# Mutating an antibody Fv against GroES

The target is the bacterial co-chaperonin GroES: MKLVPLGDRVVLKQMEAEETTKSGIVLPGQSKEKPQQAEVVAVGPGTEDVKMEVKKGDMVIYSKYAGTEVKLEKEEYIIVKQSDILAVVK

The starting Fv, with each chain numbered sequentially, is: VH: EVQLVQSGAEVKKPGSSVKVSCKASGGSSSLYAVSWVRQAPGQGLEWMGGINAIFDDINYAQKFQGRVTITADESTSTAYMELSSLRSEDTAVYYCARRPPSYYDTPLESWGQGTLVTVSS VL: NFMLTQPHSVSESPGKTVTISCTRSSGSIGSNLVYWYQQRPGSAPTTVIYRNNKRPSGVPDRFSGSIDSSSNSASLTISGLKTEDEADYYCQSADRSIDVIVFGGGTKLTVL

Predicted starting complex, target first:
């Protein structure tokens, strides 16, 4: 099964971050207040109004609560609009 | 948990082509992303290229550009590598290896058993 | 693009420590993660270090990995050498911007 982003959408794969409590437990809802860091794994073609500025392999920070979580073949992805990407990490 | 089983050894003449298969089995049979790595006798590991089947993304090492074709068939959980215009220096063991669908985190996690391709007249 | 340079061979006595270097020719060693593989004759490689410095389950803790930004290199260190450690060792990294994987040239470890 293939995942192809449409329009100005971007597929992200979250980094395995070491942002955990001292106990190693991440409580639901509380850990979601910070902007998230992720890897761009697919980029849509854009629209007439939106040129895509990110590319595969970029590391990005995106808006917390943005996008739609998708699980495909036991891997988790997030599909966002490019406007929800705040920065590219160089 | 996932095992990669490659096709058997082949003997080829110069100028011909070879197509090696790599089938995923056991556990999750998803290919995710597959890389092809070769090793000539007494030599080091050499990455040839790879495919990310989820995103339809195929990349080749510059040395093999134009001679290698990598494909995947998700319905059979099988990846393929075809190398054309074979020369004697293409004699090597060819490995497939599975990797996560990531550009940053690129371990070669599960290796196939290797396929010996011998190119001789 | 870039190369990863390793010594061709290293040798040391049982019980001692060796360090195998892996120097990146262009771009930062830190731009992608580094992996280390062990290969014995007739076998496919197996991972001994992943993500710069982590050990897979089943790999002895005498294997360790490190990154040195100042020399633009990664290192594999094997302490308490055993004869079973005799093998070829490869570092591997990548260029995520063009999705290219690169292996080091390999190092033959002999345990005398």
């Amino acid at each position: 099964m293939k995942l192809v982003p449409l329009g100005d959408r971007v597929v992200l794969k979250q980094m395995e971050a070491e942002e955990t409590t001292k106990s190693g437990i991440v409580l639901p809802g509380q850990s979601k207040e910070k902007p998230q860091q992720a890897e761009v794994v697919a980029v849509g073609p854009g629209t007439e109004d939106v040129k895509m500025e990110v590319k595969k392999g970029d590391m990005v920070i995106y808006s917390k609560y943005a996008g739609t979580e998708v699980k495909l073949e036991k891997e988790e992805y997030i599909i966002v609009k490019q406007s929800d990407i705040l920065a590219v990490v160089k | 948990e996932v095992q990669l089983v490659q096709s058997g050894a082949e003997v080829k003449k110069p100028g011909s082509s070879v197509k090696v298969s790599c089938k995923a089995s056991g556990g999750s049979s998803s290919l995710y992303a597959v890389s092809w790595v070769r090793q000539a006798p007494g030599q080091g590991l050499e990455w040839m290229g790879g495919i990310n089947a989820i995103f339809d993304d195929i990349n080749y090492a510059q040395k093999f550009q134009g001679r290698v074709t990598i494909t995947a068939d998700e319905s059979t959980s099988t990846a393929y590598m075809e190398l054309s215009s074979l020369r004697s220096e293409d004699t090597a063991v060819y490995y497939c290896a599975r990797r996560p669908p990531s550009y940053y985190d690129t371990p070669l996690e599960s290796w196939g058993q290797g396929t010996l391709v011998t190119v001789s007249s | 693009n870039f190369m990863l340079t390793q010594p061709h061979s290293v040798s040391e006595s049982p019980g001692k420590t060796v360090t195998i270097s892996c120097t990146r020719s262009s771009g930062s060693i830190g731009s992608n993660l580094v992996y280390w593989y062990q290969q014995r004759p007739g076998s496919a490689p197996t991972t001994v270090i992943y993500r710069n410095n982590k050990r897979p389950s089943g790999v002895p803790d005498r294997f360790s990995g490190s990154i040195d930004s100042s020399s633009n290199s990664a290192s594999l260190t094997i302490s308490g050498l055993k004869t079973e450690d005799e093998a070829d060792y490869y570092c591997q990294s990548a260029d995520r911007s063009i999705d290219v994987i690169v292996f080091g040239g390999g190092t033959k470890l002999t345990v005398l």

Every structure and outcome here comes from computational prediction rather than from an assay.

## Variant 1: heavy R99H and Y103W

Heavy R99 has no consistent target partner. Heavy Y103, also in CDR-H3, lies against target E39, V41, K56 and G57, and its backbone hydrogen-bonds to E39.

The calculation rates the pair about level with the start, which remains the working design. Heavy H99 finds no partner either. The tryptophan keeps the backbone bond but loses the tyrosine's packing. Several hydrogen bonds disappear elsewhere, perhaps offset by new packing, including heavy P101 against target K13.

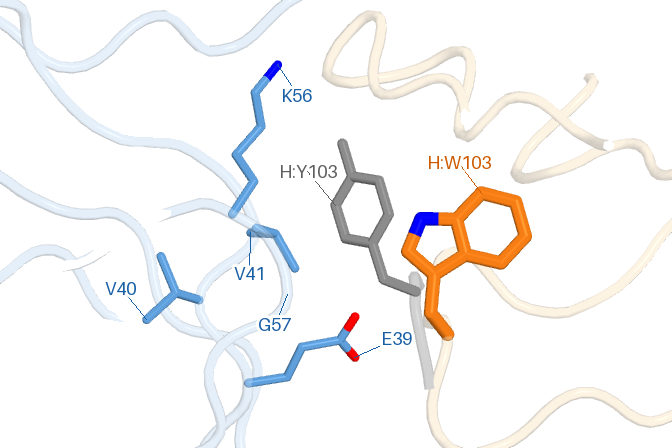
Heavy Y103W near target E39, V41 and K56, with the old side chain gray, the new one orange and target residues blue. Throughout, dashed lines are the polar contacts of just the one model drawn; the description keeps to bonds found in a majority of the models.

## Variant 2: heavy Y32L and light D99H

Heavy Y32, in CDR-H1, rests on target E73 and hydrogen-bonds to its backbone. Light D99, in CDR-L3, makes no lasting contact.

This variant outperforms the start in silico and becomes the working design. The leucine retains only the packing, while light H99 lies against target K56 and hydrogen-bonds to its backbone. That added attachment may explain the gain, although neither mutation is tested alone.

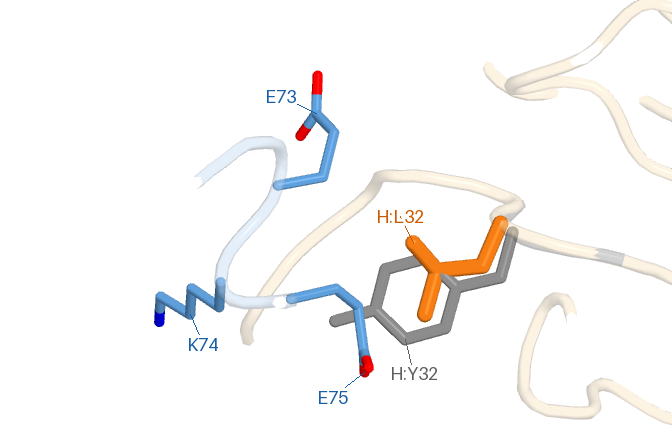
Heavy Y32L beside target E73, K74 and E75.

## Variant 3: heavy L32V and Y103R

Heavy L32 touches target E73, and the ring of heavy Y103 covers target V41, K56 and G57.

The calculation strongly disfavors the pair, and it is dropped. No reliable complex is predicted, so new contacts are unknown. Valine has less reach than leucine, and arginine may bring an unwelcome positive charge toward target K56.

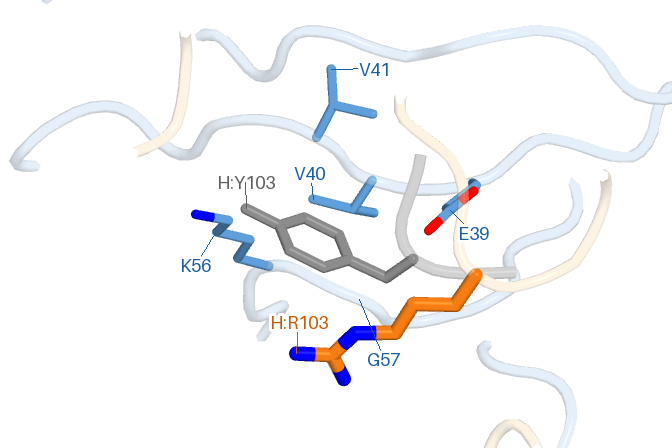
Heavy Y103R with target E39, V41, K56 and G57.

## Variant 4: heavy S30E, S102N and Y104W

Heavy S30, in CDR-H1, sits against target E73. In CDR-H3, S102 and the backbone of Y104 hydrogen-bond to target E39, while the tyrosine ring meets target M15 and M59.

The variant underperforms badly in silico and is set aside, with no dependable binding geometry. Glutamate could repel target E73, and the two larger side chains could crowd the bonds to target E39.

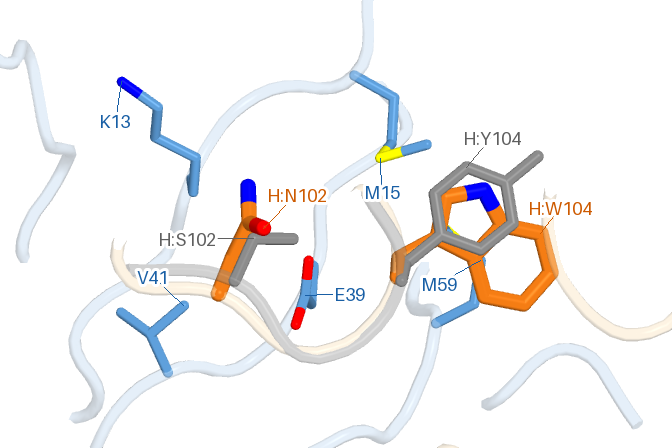
Heavy Y104W and S102N among target K13, M15, E39 and M59.

## Variant 5: heavy Y104M, light R96H and H99E

Heavy Y104 and light R96, in CDR-L3, both touch target M59. Light R96 and H99 hydrogen-bond to the target backbone at G57 and K56, respectively.

These mutations are disfavored by the calculation and are not kept. The Fv's placement is uncertain. Methionine lacks the tyrosine's flat face, and histidine may be too short to bond where arginine does.

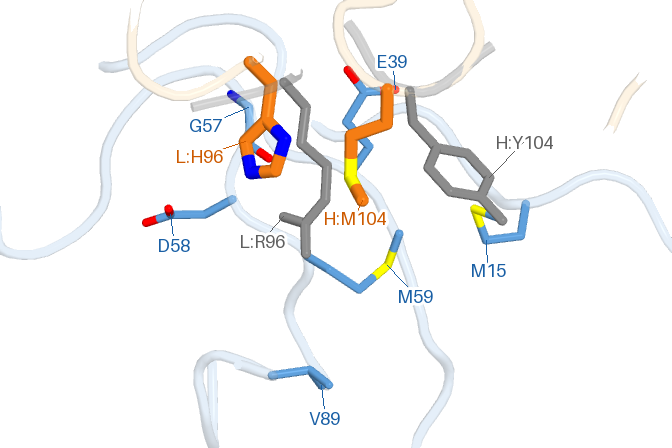
Heavy Y104M and light R96H near target M15, E39, G57 and M59.

## Variant 6: heavy P101T and Y103W, light R51N

Heavy P101, in CDR-H3, contacts target E75, and heavy Y103 covers the patch around target V41. Light R51, in CDR-L2, forms a salt bridge with target E16.

The working design outperforms this variant by a wide computed margin, and no trustworthy complex emerges. Losing the charge pair and the proline's rigidity are plausible costs, since the tryptophan is tolerated in variant 1.

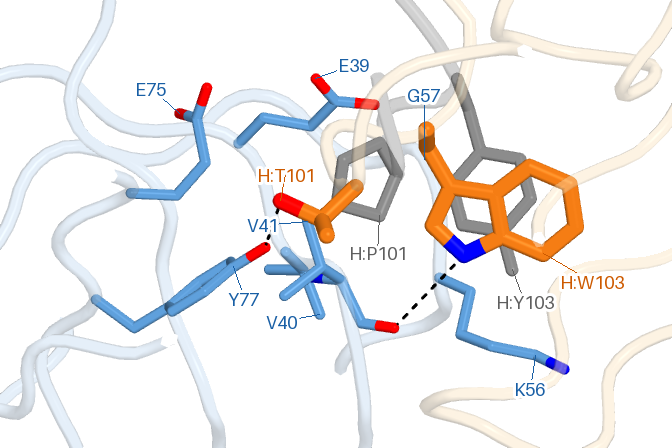
Heavy Y103W and P101T with target E39, V41, K56, E75 and Y77.

## Variant 7: heavy Y103A and Y104K

Together these adjacent tyrosines span target V41, K56, G57, M15 and M59, and both bond to target E39 through their backbones.

Replacing them is heavily disfavored by the calculation, so both stay. The model cannot place the Fv with confidence. Removing both rings probably sacrifices packing that a methyl group and a flexible, charged chain cannot supply.

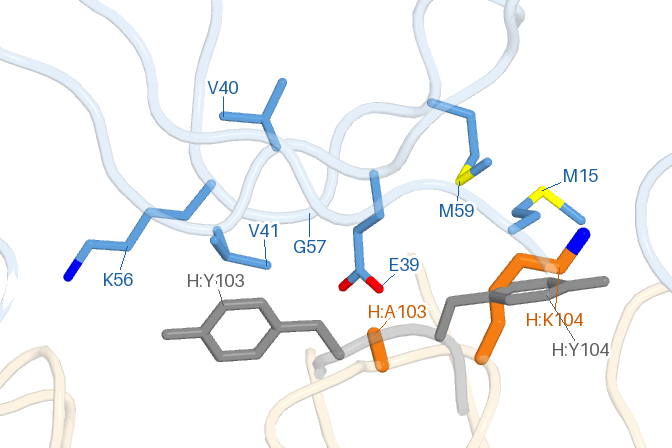
Heavy Y103A and Y104K beside target M15, E39, V41 and M59.

## Variant 8: heavy I54P, Y103F and Y104A

Heavy I54, in CDR-H2, shares a main-chain hydrogen bond with target L3. Heavy Y103 rests on target V41, and heavy Y104 on target M15 and M59.

In silico, the variant greatly underperforms the working design and is discarded. Its contacts cannot be read reliably. Proline has no amide hydrogen and restricts the backbone, which could upset the pairing with target L3, while alanine would leave the methionines uncovered.

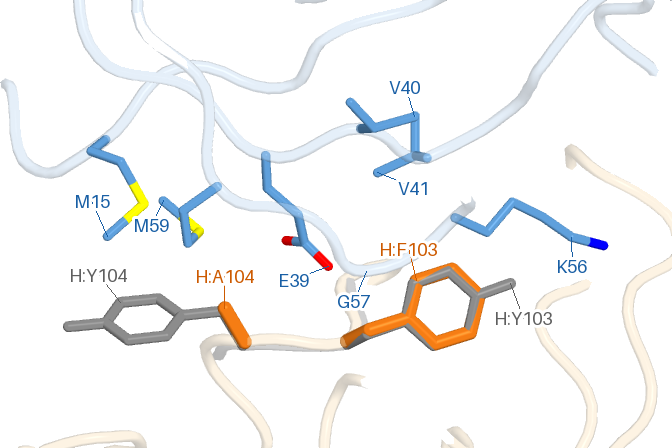
Heavy Y103F and Y104A near target M15, V41, K56 and M59.

## Variant 9: heavy D56I and light R96I

Heavy D56, in CDR-H2, forms a salt bridge with target K2. Light R96 bonds to the backbone of target G57 and leans on M59.

The calculation sharply disfavors the isoleucines, leaving the working design unchanged. It gives no convincing arrangement of the partners, plausibly because a hydrocarbon side chain can replace neither polar interaction.

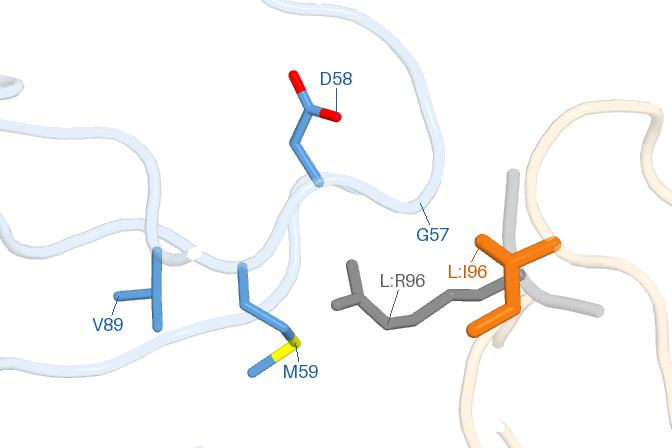
Light R96I with target G57, D58, M59 and V89.

## Variant 10: light R96L and H99Q

These two CDR-L3 residues hold the target backbone at G57 and K56 through hydrogen bonds.

The variant underperforms in silico and is not carried forward. Leucine only grazes target G57, glutamine has no stable partner, and heavy Y103 also loses its contact with G57. The two missing hydrogen bonds are a likely cause. Glutamine can form such bonds in principle, but polarity alone does not ensure the geometry.

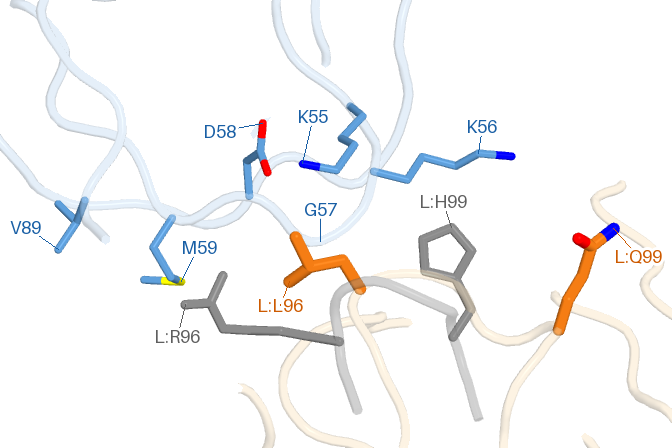
Light R96L and H99Q beside target K56, G57 and M59.

## Variant 11: heavy Y103F and Y104R

Heavy Y103 lies over target V41, K56 and G57, and heavy Y104 over target M15 and M59.

The pair is disfavored by the calculation, and the tyrosines remain. Both backbone bonds to target E39 survive, and phenylalanine covers the same patch without a hydroxyl. Arginine touches target M59 but loses M15, which suggests, without isolating it, that heavy position 104 is the source of the cost.

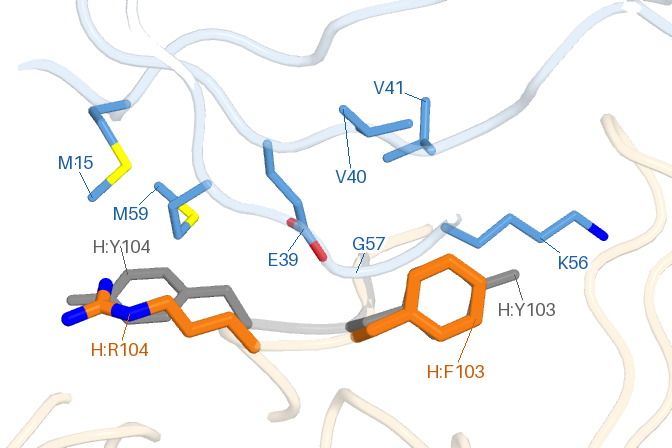
Heavy Y103F and Y104R among target M15, E39, V41 and M59.

## Variant 12: heavy L32Q, A53P and Y103W

Heavy L32 rests on target E73, while heavy A53, in CDR-H2, only brushes target M1 and K2. Heavy Y103 covers target V41, K56 and G57.

The calculation favors this combination, and all three mutations enter the working design. Glutamine hydrogen-bonds to the backbone of target E73, and the proline's backbone bonds to target K2. Tryptophan keeps the bond to target E39 but packs only against K56. Given the level result in variant 1, the gain more likely comes from the new bonds, perhaps helped by proline stiffening the loop.

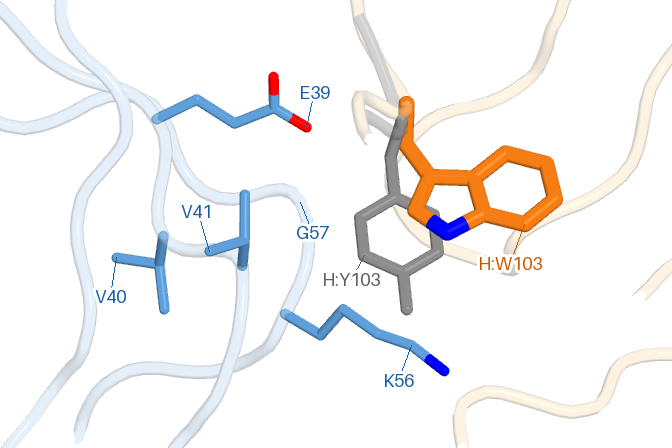
Heavy Y103W with target E39, V41, K56 and G57.

## Variant 13: heavy F55W and P101H

Heavy F55, in CDR-H2, nestles among target L3, V11, V41, A42 and Y77. Heavy P101 now contacts target K13, E75 and Y77.

This variant underperforms severely in silico and is dropped, without a credible predicted complex. Tryptophan may be too large for the hydrophobic pocket, and histidine in place of proline may reshape CDR-H3.

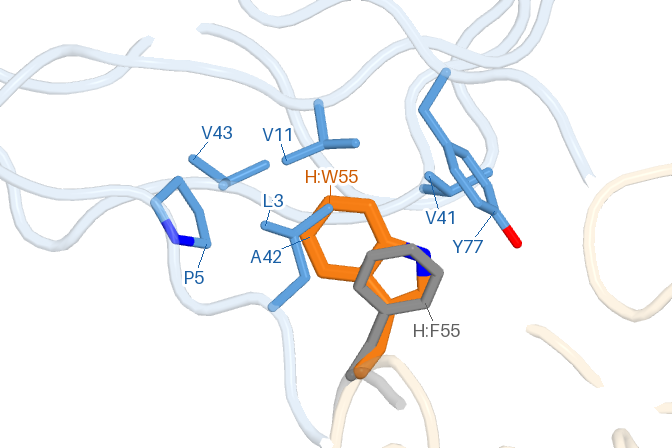
Heavy F55W, overlaid on the working design's pose, among target L3, V11, V41, A42 and Y77.

## Variant 14: heavy I54K and light S97Y

Heavy I54 pairs with the backbone of target L3 and touches target E73. Light S97, in CDR-L3, just reaches target K55.

The calculation strongly disfavors the variant, and neither mutation is kept. Yet lysine preserves the backbone bond, lies against target L72 and E73, and forms a salt bridge with E73. The tyrosine has no consistent contact, and heavy D57 stops packing against target K56. These contacts do not explain so large a drop.

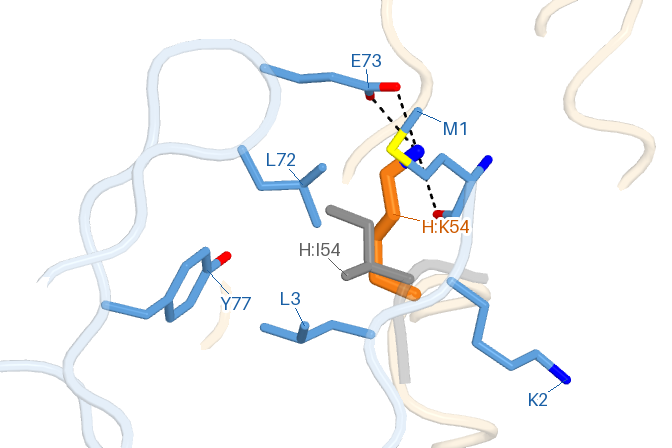
Heavy I54K near target L3, L72, E73 and Y77.

## Variant 15: heavy N52M and W103Y

Heavy N52, in CDR-H2, has no regular target partner. Heavy W103 touches target K56 and bonds to target E39 through its backbone.

The variant outperforms the working design in silico and replaces it. The restored tyrosine again covers target V41 and G57. Methionine makes no persistent contact, but heavy I54 now meets target L3 and Y77, and heavy Q32 hydrogen-bonds to target E75. The ring's fit, an indirect adjustment of CDR-H2, or both could be responsible.

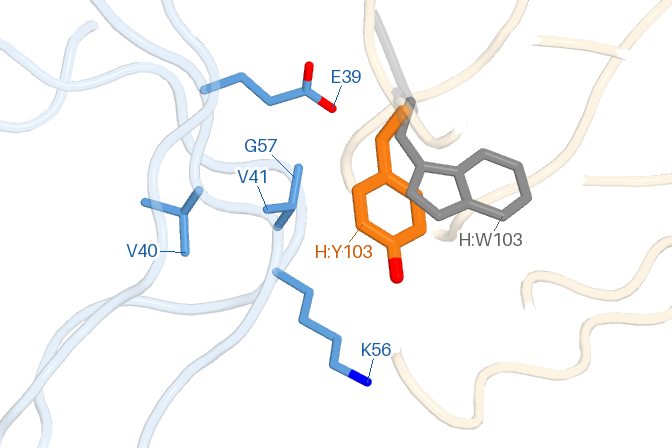
Heavy W103Y beside target E39, V41, K56 and G57.

## What the predictions favor against GroES

Variant 15 is the best design overall and far outperforms the start in silico. It carries heavy Y32Q, N52M and A53P, and light D99H: VH: EVQLVQSGAEVKKPGSSVKVSCKASGGSSSLQAVSWVRQAPGQGLEWMGGIMPIFDDINYAQKFQGRVTITADESTSTAYMELSSLRSEDTAVYYCARRPPSYYDTPLESWGQGTLVTVSS VL: NFMLTQPHSVSESPGKTVTISCTRSSGSIGSNLVYWYQQRPGSAPTTVIYRNNKRPSGVPDRFSGSIDSSSNSASLTISGLKTEDEADYYCQSADRSIHVIVFGGGTKLTVL

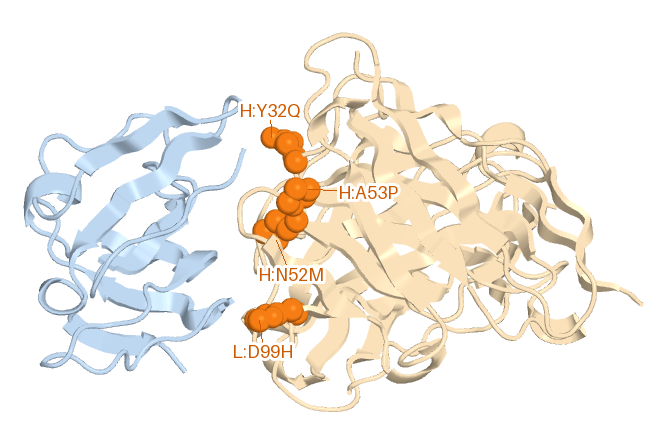
The final complex, with the target pale blue, the binder pale orange and side chains that differ from the start as orange spheres.

The predictions favor an aromatic core. Heavy F55 occupies the hydrophobic pocket around target V11, heavy Y103 covers target V41, K56 and G57, and heavy Y104 lies on target M15 and M59. Heavy position 103 can accommodate tryptophan, whereas every variant replacing Y104 is disfavored. Hydrogen bonds align this core, from heavy 53 and 54 to target K2 and L3, and from heavy 102 through 104 to target E39.

Around the core, the favored side chains are mostly polar. Acidic heavy D56 and D57 pair with target K2 and K56, and basic light R51 and K54 with target E16 and E18. Light R96 and H99 bond to the target backbone, and heavy Q32 to target E75, which heavy P101 also touches.

Because the mutations come in groups, each preference is an inference. On that basis, the predictions argue against removing the CDR-H3 rings, enlarging heavy F55, replacing heavy P101, or making heavy D56 and light R96 hydrophobic.